# Designing a nanobody against a DUF302 domain-containing protein

Target, a DUF302 domain-containing protein: MEALDLLKRFDDLIKSIEIIEYNEEERVSKLKIRVLLFDNSILWVREVKIREKLIAYSYYWLRSNGKIIIGWDNAPHHREISTFPHHKHVGKNIEPSHETNLEDVLEFIHSFYFE

Starting nanobody, numbered sequentially along the chain: QVQLVESGGGLVQPGGSLRLSCVASGFTLSSSGGNSMGWFRQAPGKEREGLSRIFLNRYGVTSYSDSVKGRFTISRDNAKNTVYLQMNSLKPEDTAVYYCARGSVLADEPDEFDYWGQGTQVTVSS

The two are predicted to dock like this:
């Protein structure tokens, strides 16, 4: 599973990983992981792939109380954003974001703590 | 010790522009992992309002409240250790004292930011 291999590369960030859902049937895979970070913040990882192509993603970096730090996703709810359907939530605000993957998110978070 | 000093406020007519500066000392913007900077404002009789945020990692993700999105731009100059707020299309409703602040990546509400500047007055008057 590519997501777990990526998470291993960032083990200096991670206290624990909990796989909530992993289904791989025929050409569709669905993944939902909760990642507890060393500062007790949480990274929720959700991916849906069809024929190995990532079609839906949601990466939400949350405080321990559940409030959003930054959430990246491509749910098609924000047509006004120049990068539709890709966008990010920064706290309560919706901002443009290019297509994003789990590695990009992990590098973003890692750079806060180790750069 | 961390210090933040705002400047660039003043009187401007509606539709005008101002650029605010927030000079930081006691830390470096480019190497302050785990921190963000924000611009806030407080009008008389109102609560302090968050306007814009910049995360101080190399990616520099920014965000804007709806009241200023499209009109205000946050940026930084790491060489000058300074964060800016470019304010365009100013309205009388933008009249307030403007503050810069630093908080951890976990800070969101004003009371969660731990370092504040003294503020700079912006007055938009016809």
């Amino acid at each position: 599973m590519e997501a777990l291999d990526l998470l291993k590369r960032f083990d200096d960030l991670i206290k624990s990983i909990e796989i909530i859902e992993y289904n791989e049937e025929e050409r569709v895979s669905k993944l939902k992981i909760r990642v507890l970070l060393f500062d007790n913040s949480i990274l929720w990882v959700r991916e849906v792939k069809i024929r190995e192509k990532l079609i839906a993603y949601s990466y939400y970096w949350l405080r321990s109380n559940g409030k959003i730090i930054i959430g990246w996703d491509n749910a098609p709810h924000h047509r006004e954003i120049s990068t539709f359907p890709h966008h990010k939530h920064v706290g309560k605000n919706i901002e443009p974001s290019h297509e994003t993957n789990l590695e990009d998110v992990l590098e973003f978070i890692h750079s806060f703590y180790f750069e | 010790q961390v210090q933040l000093v705002e400047s660039g406020g003043g009187l401007v007519q509606p539709g005008g522009s101002l650029r605010l500066s927030c000079v930081a000392s006691g830390f470096t913007l480019s190497s302050s992992g785990g921190n963000s900077m924000g611009w806030f404002r407080q009008a008389p009789g109102k609560e302090r309002e968050g306007l814009s945020r910049i995360f101080l990692n190399r990616y520099g993700v920014t965000s804007y409240s709806d009241s200023v999105k499209g009109r205000f731009t946050i940026s930084r100059d790491n060489a000058k250790n300074t964060v800016y707020l470019q304010m365009n299309s100013l309205k009388p409703e933008d009249t307030a004292v403007y503050y810069c602040a630093r908080g951890s990546v976990l800070a969101d509400e004003p009371d969660e930011f731990d370092y504040w500047g003294q503020g700079t007055q912006v007055t938009v008057s016809s």

All structures and outcomes here are computed predictions, unverified by measurement.

## The CDR3 and CDR2 contacts

Step 1. Would L106→Y leave the nanobody binding any differently from the starting design?

Result: Yes, more strongly, by prediction. In CDR3, leucine rests against target I69 and hydrogen-bonds through its backbone to target R63. Tyrosine keeps both contacts, lies against R63, and adds hydrogen bonds to target D39 and Y113. A ring with a polar tip seems to suit this mixed surface, although binder G34 loses its bond to target F112 and binder N57 leaves target F108. This variant becomes the template, the design on which further swaps are made.

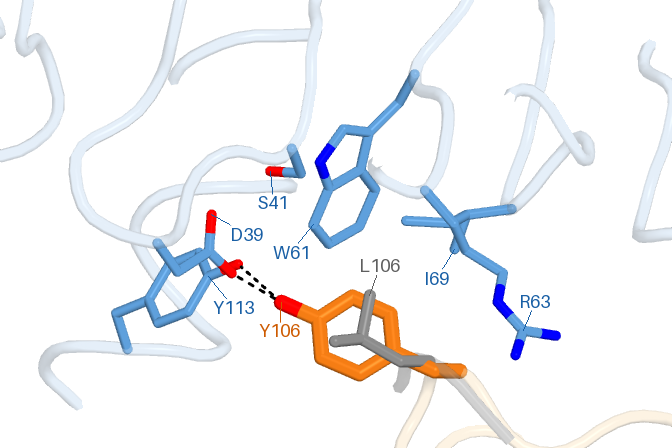
L106→Y beside target D39, R63, I69 and Y113, with the old side chain gray, the new one orange and target residues blue. Dashes in these pictures mark polar contacts in a single prediction; only those that persist from model to model count as bonds in the text.

Step 2. Is R58→N/Y106→W a neutral change for binding?

Result: No, it is predicted to be very detrimental. No reliable binding pose emerges. Asparagine lacks the charge behind binder R58's salt bridges to target E107 and E115, and tryptophan is bulkier than Y106 and has no hydroxyl. Either could be responsible; the template stays.

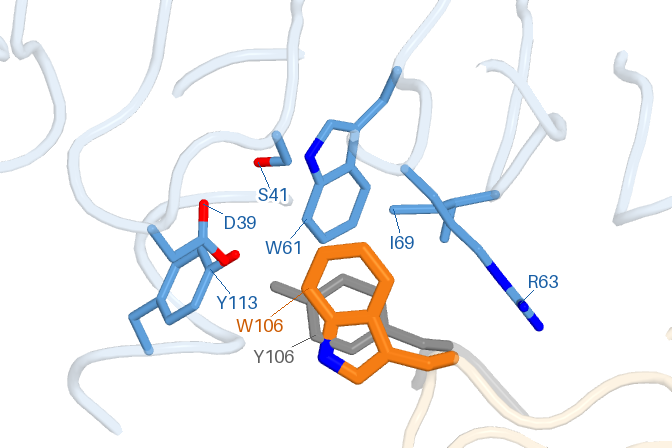
Y106→W near target D39, R63, I69 and Y113.

Step 3. Compare D108→R with the template: which binds more tightly?

Result: The template is expected to. Binder D108 only grazes target K92, whereas arginine forms a salt bridge with target D5 in a different pose. Positive charge may be unwelcome near target K92 and R63.

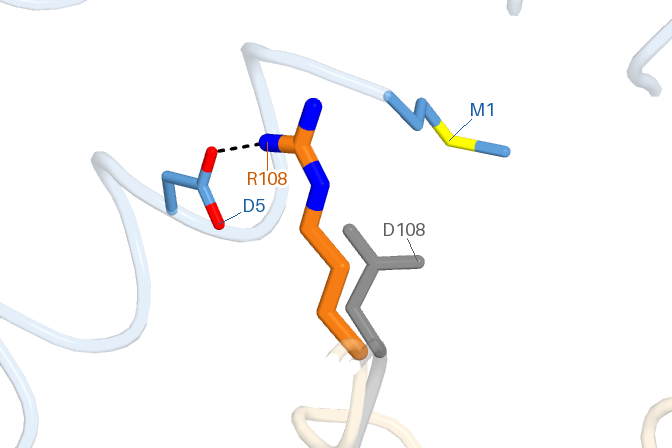
D108→R with target M1 and D5, the old binder laid onto the new pose.

Step 4. Is G33→L/F55→Y/R58→Y/T62→Q an upgrade or a downgrade?

Result: A large predicted downgrade. In the template, binder G33 and T62 skim the target, while F55 nestles against target I70, V90 and F112. A hydroxyl on that hydrophobic patch could be costly, as could losing R58's charge, but the variant has no dependable pose to inspect.

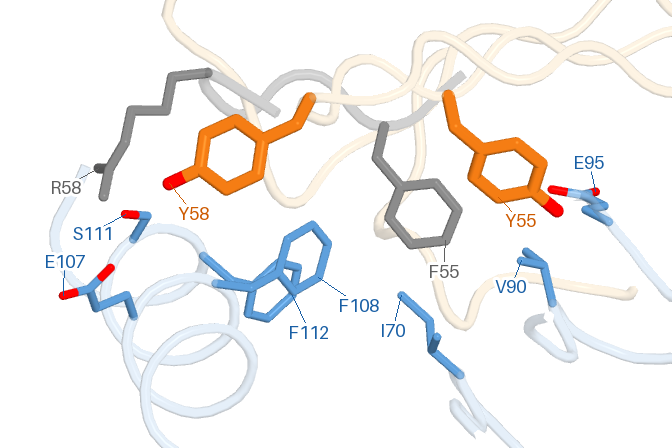
F55→Y/R58→Y among target I70, V90, E107 and F112.

Step 5. Would N57→T/Y106→L bind any differently from the template?

Result: Yes, far more weakly, as modelled. Its placement becomes uncertain. Leucine cannot make binder Y106's side-chain hydrogen bonds, and the shorter, branched threonine may miss N57's bond to target S111. The starting design had a defined interface with L106, so the reversion alone seems an incomplete explanation.

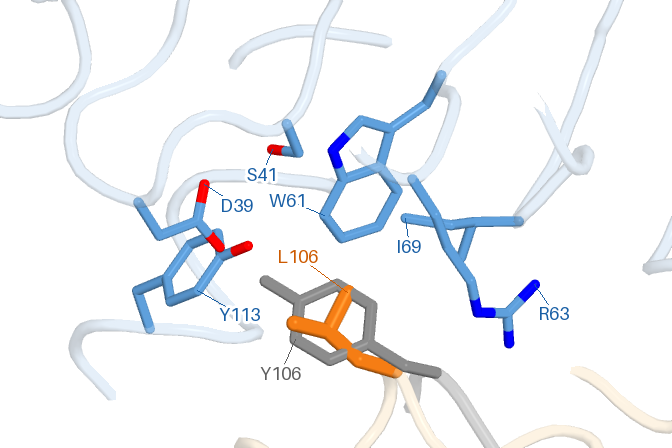
Y106→L beside target D39, R63, I69 and Y113.

Step 6. Is G33→R/N57→T/Y59→H/Y106→L neutral for binding?

Result: No, the computed effect is severely detrimental. Beyond the previous pair, it enlarges binder G33 and puts a smaller, more polar ring where Y59 meets target E107, F108 and S111. Again no convincing complex forms, and the individual effects cannot be separated.

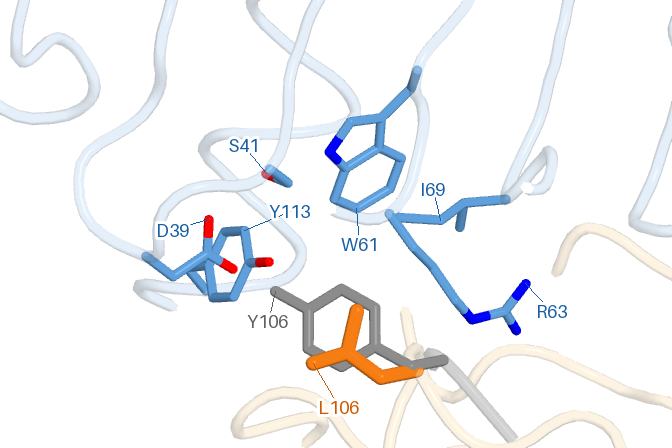
Y106→L with target D39, W61, R63 and Y113.

Step 7. Which binds more tightly, Y59→D or the template?

Result: The template, by a wide predicted margin. Binder Y59 lies along the target helix at E107, F108 and S111, and this swap alone leaves the pose unresolved. Aspartate probably fails by removing the ring's packing surface, bringing negative charge near target E107, or both.

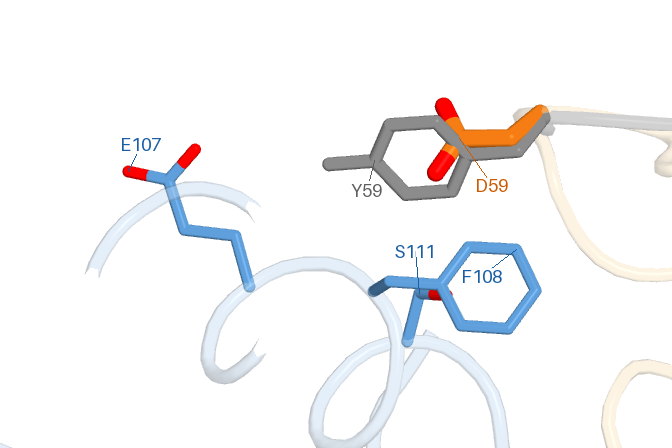
Y59→D beside target E107, F108 and S111.

## The rim and the helix-facing residues

Step 8. For binding, is D108→S an upgrade or a downgrade?

Result: Neither; it is a predicted sideways move. Aspartate brushes target K92 and serine brushes target R63, suggesting that the binder's negative charge here contributes little. The template keeps D108.

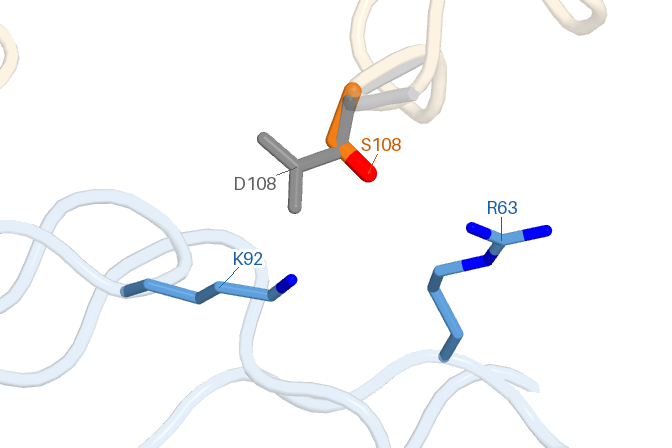
D108→S with target R63 and K92.

Step 9. Would G33→R/F55→Y/R58→K/Y106→L change how the nanobody binds?

Result: Yes, it is expected to bind much more weakly. Lysine preserves binder R58's charge, but F55 gains a polar group at a hydrophobic contact and Y106 loses its ring and hydroxyl. With four swaps and no trustworthy pose, the cause stays open.

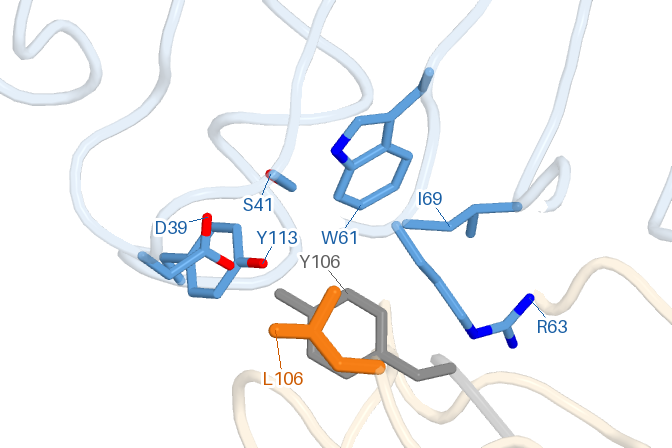
Y106→L near target D39, S41, R63 and Y113.

Step 10. Is G33→R/N57→T/R58→K/Y106→L a neutral change?

Result: No, it is modelled as highly detrimental. The nanobody finds no settled position. As in steps 5 and 6, N57→T/Y106→L puts hydrogen bonds to target S111, D39 and Y113 at risk, and the accompanying swaps bring no rescue.

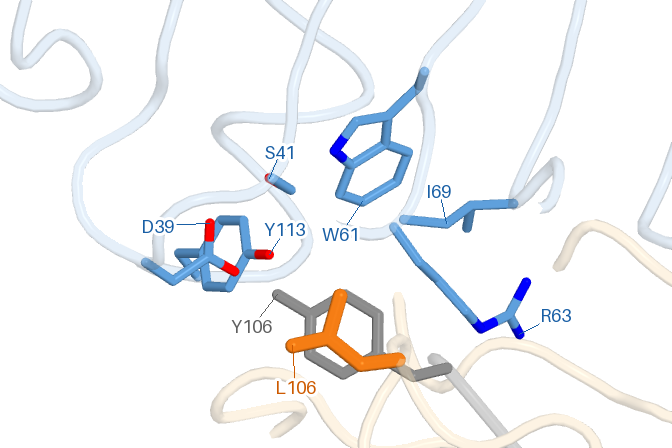
Y106→L among target D39, W61, I69 and Y113.

Step 11. Compare N57→Q with the template: which holds the target more tightly?

Result: The template does, by prediction. Binder N57 hydrogen-bonds to target S111 and touches target F112. Glutamine contacts target F108 and F112 but loses that bond, and binder Y59 parts from target E107. One extra carbon apparently puts the amide out of register.

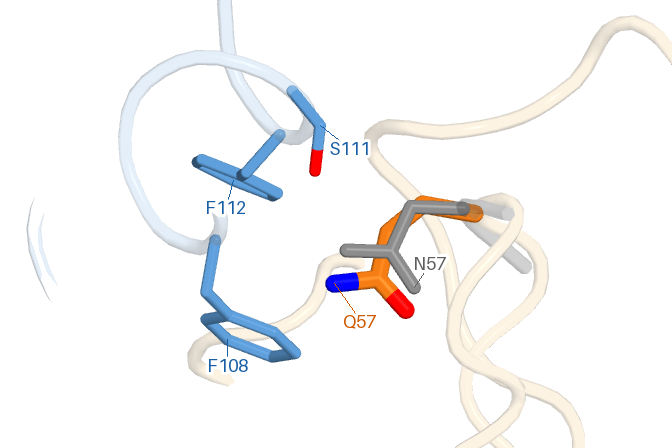
N57→Q beside target F108, S111 and F112.

Step 12. Is D108→Y an upgrade or a downgrade?

Result: A computed downgrade. Where aspartate hardly reaches target K92, tyrosine presses against target G91 and K92. The contacts do not explain the loss, but they show that touching more of the target need not help.

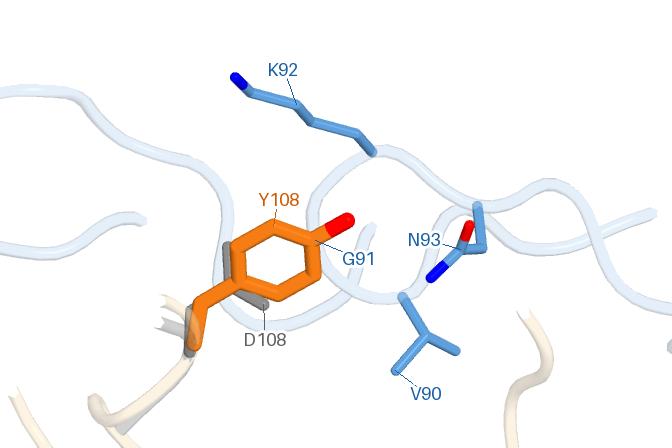
D108→Y with target V90, G91, K92 and N93.

## Around the target's aromatic residues

Step 13. Would G33→L/V105→W/Y106→D/E109→W bind any differently from the template?

Result: Yes, far more weakly in the prediction. No credible pose results, and several causes are plausible. Tryptophan may crowd binder V105's place against target W61 and F112, aspartate may repel target D39, and replacing binder E109 removes its salt bridge to target K92.

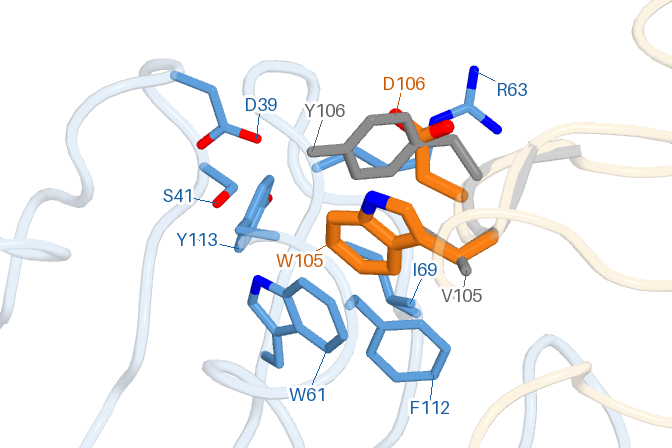
V105→W/Y106→D near target D39, W61, R63 and F112, the variant laid onto the template's pose.

Step 14. Is Y59→F/D108→Q neutral as far as binding goes?

Result: No, it is predicted to be beneficial. Phenylalanine retains tyrosine's contacts with target E107, F108 and S111, which, alongside step 7, suggests that the ring matters more than the hydroxyl. Glutamine trades a glancing contact with target K92 for a hydrogen bond to the backbone of target I68. Neither swap is tested alone, and both enter the template.

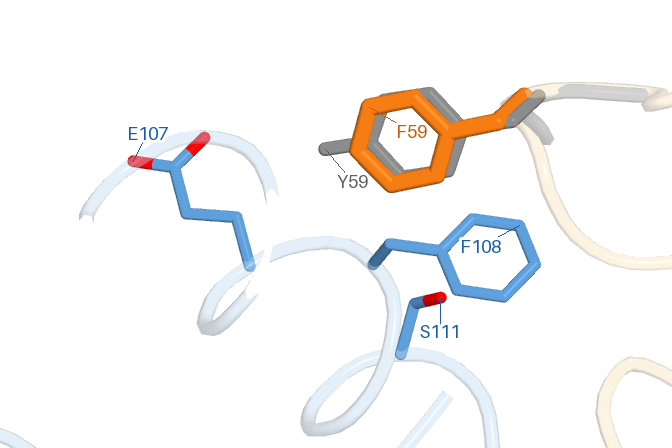
Y59→F beside target E107, F108 and S111.

Step 15. Which binds more tightly, R58→W/Y106→F or the updated template?

Result: The template, by a large computed margin. Tryptophan forfeits binder R58's salt bridge to target E115, and phenylalanine lacks the hydroxyl with which Y106 can bond to target D39. The variant cannot be placed reliably, and either loss may matter.

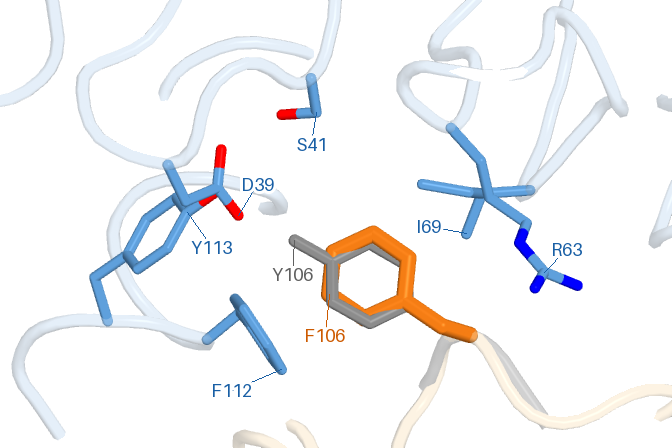
Y106→F near target D39, R63, I69 and Y113, the variant laid onto the template's pose.

Step 16. Is S31→T/G33→K/V61→T/V105→I an upgrade or a downgrade?

Result: A predicted upgrade. Binder position 31 makes no lasting contact before or after. Binder G33 only skims target F112, while lysine leans on target E115. Threonine keeps V61's contact with target F108 but drops target K88, and isoleucine, like V105, sits against target W61 and F112. Binder F55 loses target I70. Favorable charge at 33 or fuller packing at 105 might explain the gain, though neither is isolated. All four swaps are carried forward.

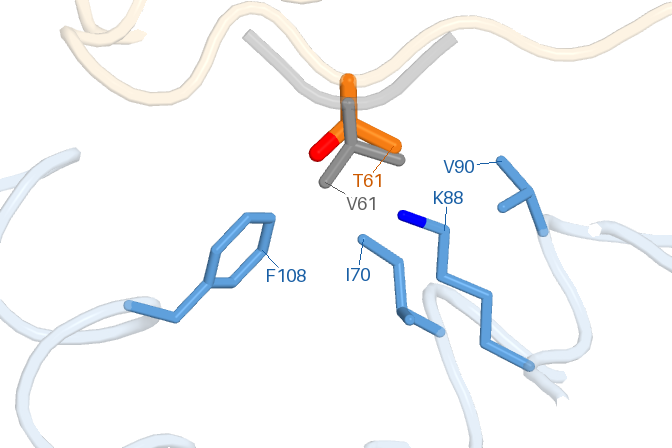
V61→T among target I70, K88, V90 and F108.

## The whole interface

The best design carries S31→T/G33→K/Y59→F/V61→T/V105→I/L106→Y/D108→Q and is predicted to bind far better than the start, with a confidently modelled interface.

Its sequence: QVQLVESGGGLVQPGGSLRLSCVASGFTLSTSKGNSMGWFRQAPGKEREGLSRIFLNRFGTTSYSDSVKGRFTISRDNAKNTVYLQMNSLKPEDTAVYYCARGSIYAQEPDEFDYWGQGTQVTVSS

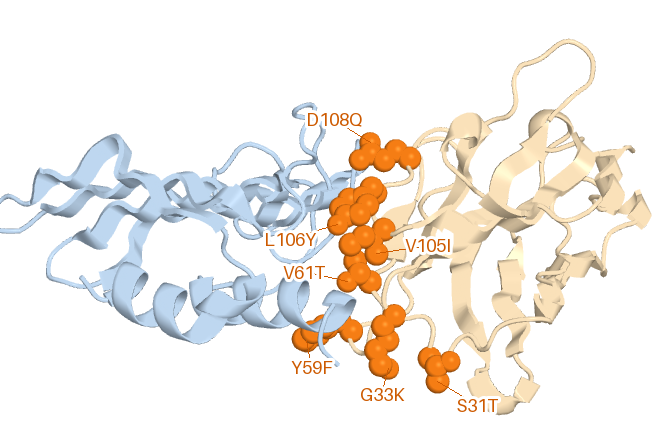
The final complex, with the target pale blue, the binder pale orange and side chains that differ from the start as orange spheres.

In CDR3, the predictions favor tyrosine at 106, the only gain traced to a single swap, for packing and hydrogen bonds to target D39 and Y113. The best design also has a branched hydrophobic residue at 105, glutamine at 108, and acidic E109 and E112 paired with target K92 and R63.

In CDR2, they favor asparagine at 57 for target S111 and an aromatic ring at 59 for target F108. Hydrophobic F55 and positive R58 look worth keeping, though they change only alongside other swaps. Binder framework residues S63, Y64 and K69 engage target E95 and remain untested.

The predictions argue against aspartate at binder position 59, glutamine at 57, and arginine or tyrosine at 108. Every combination that replaces binder Y106 also fares far worse.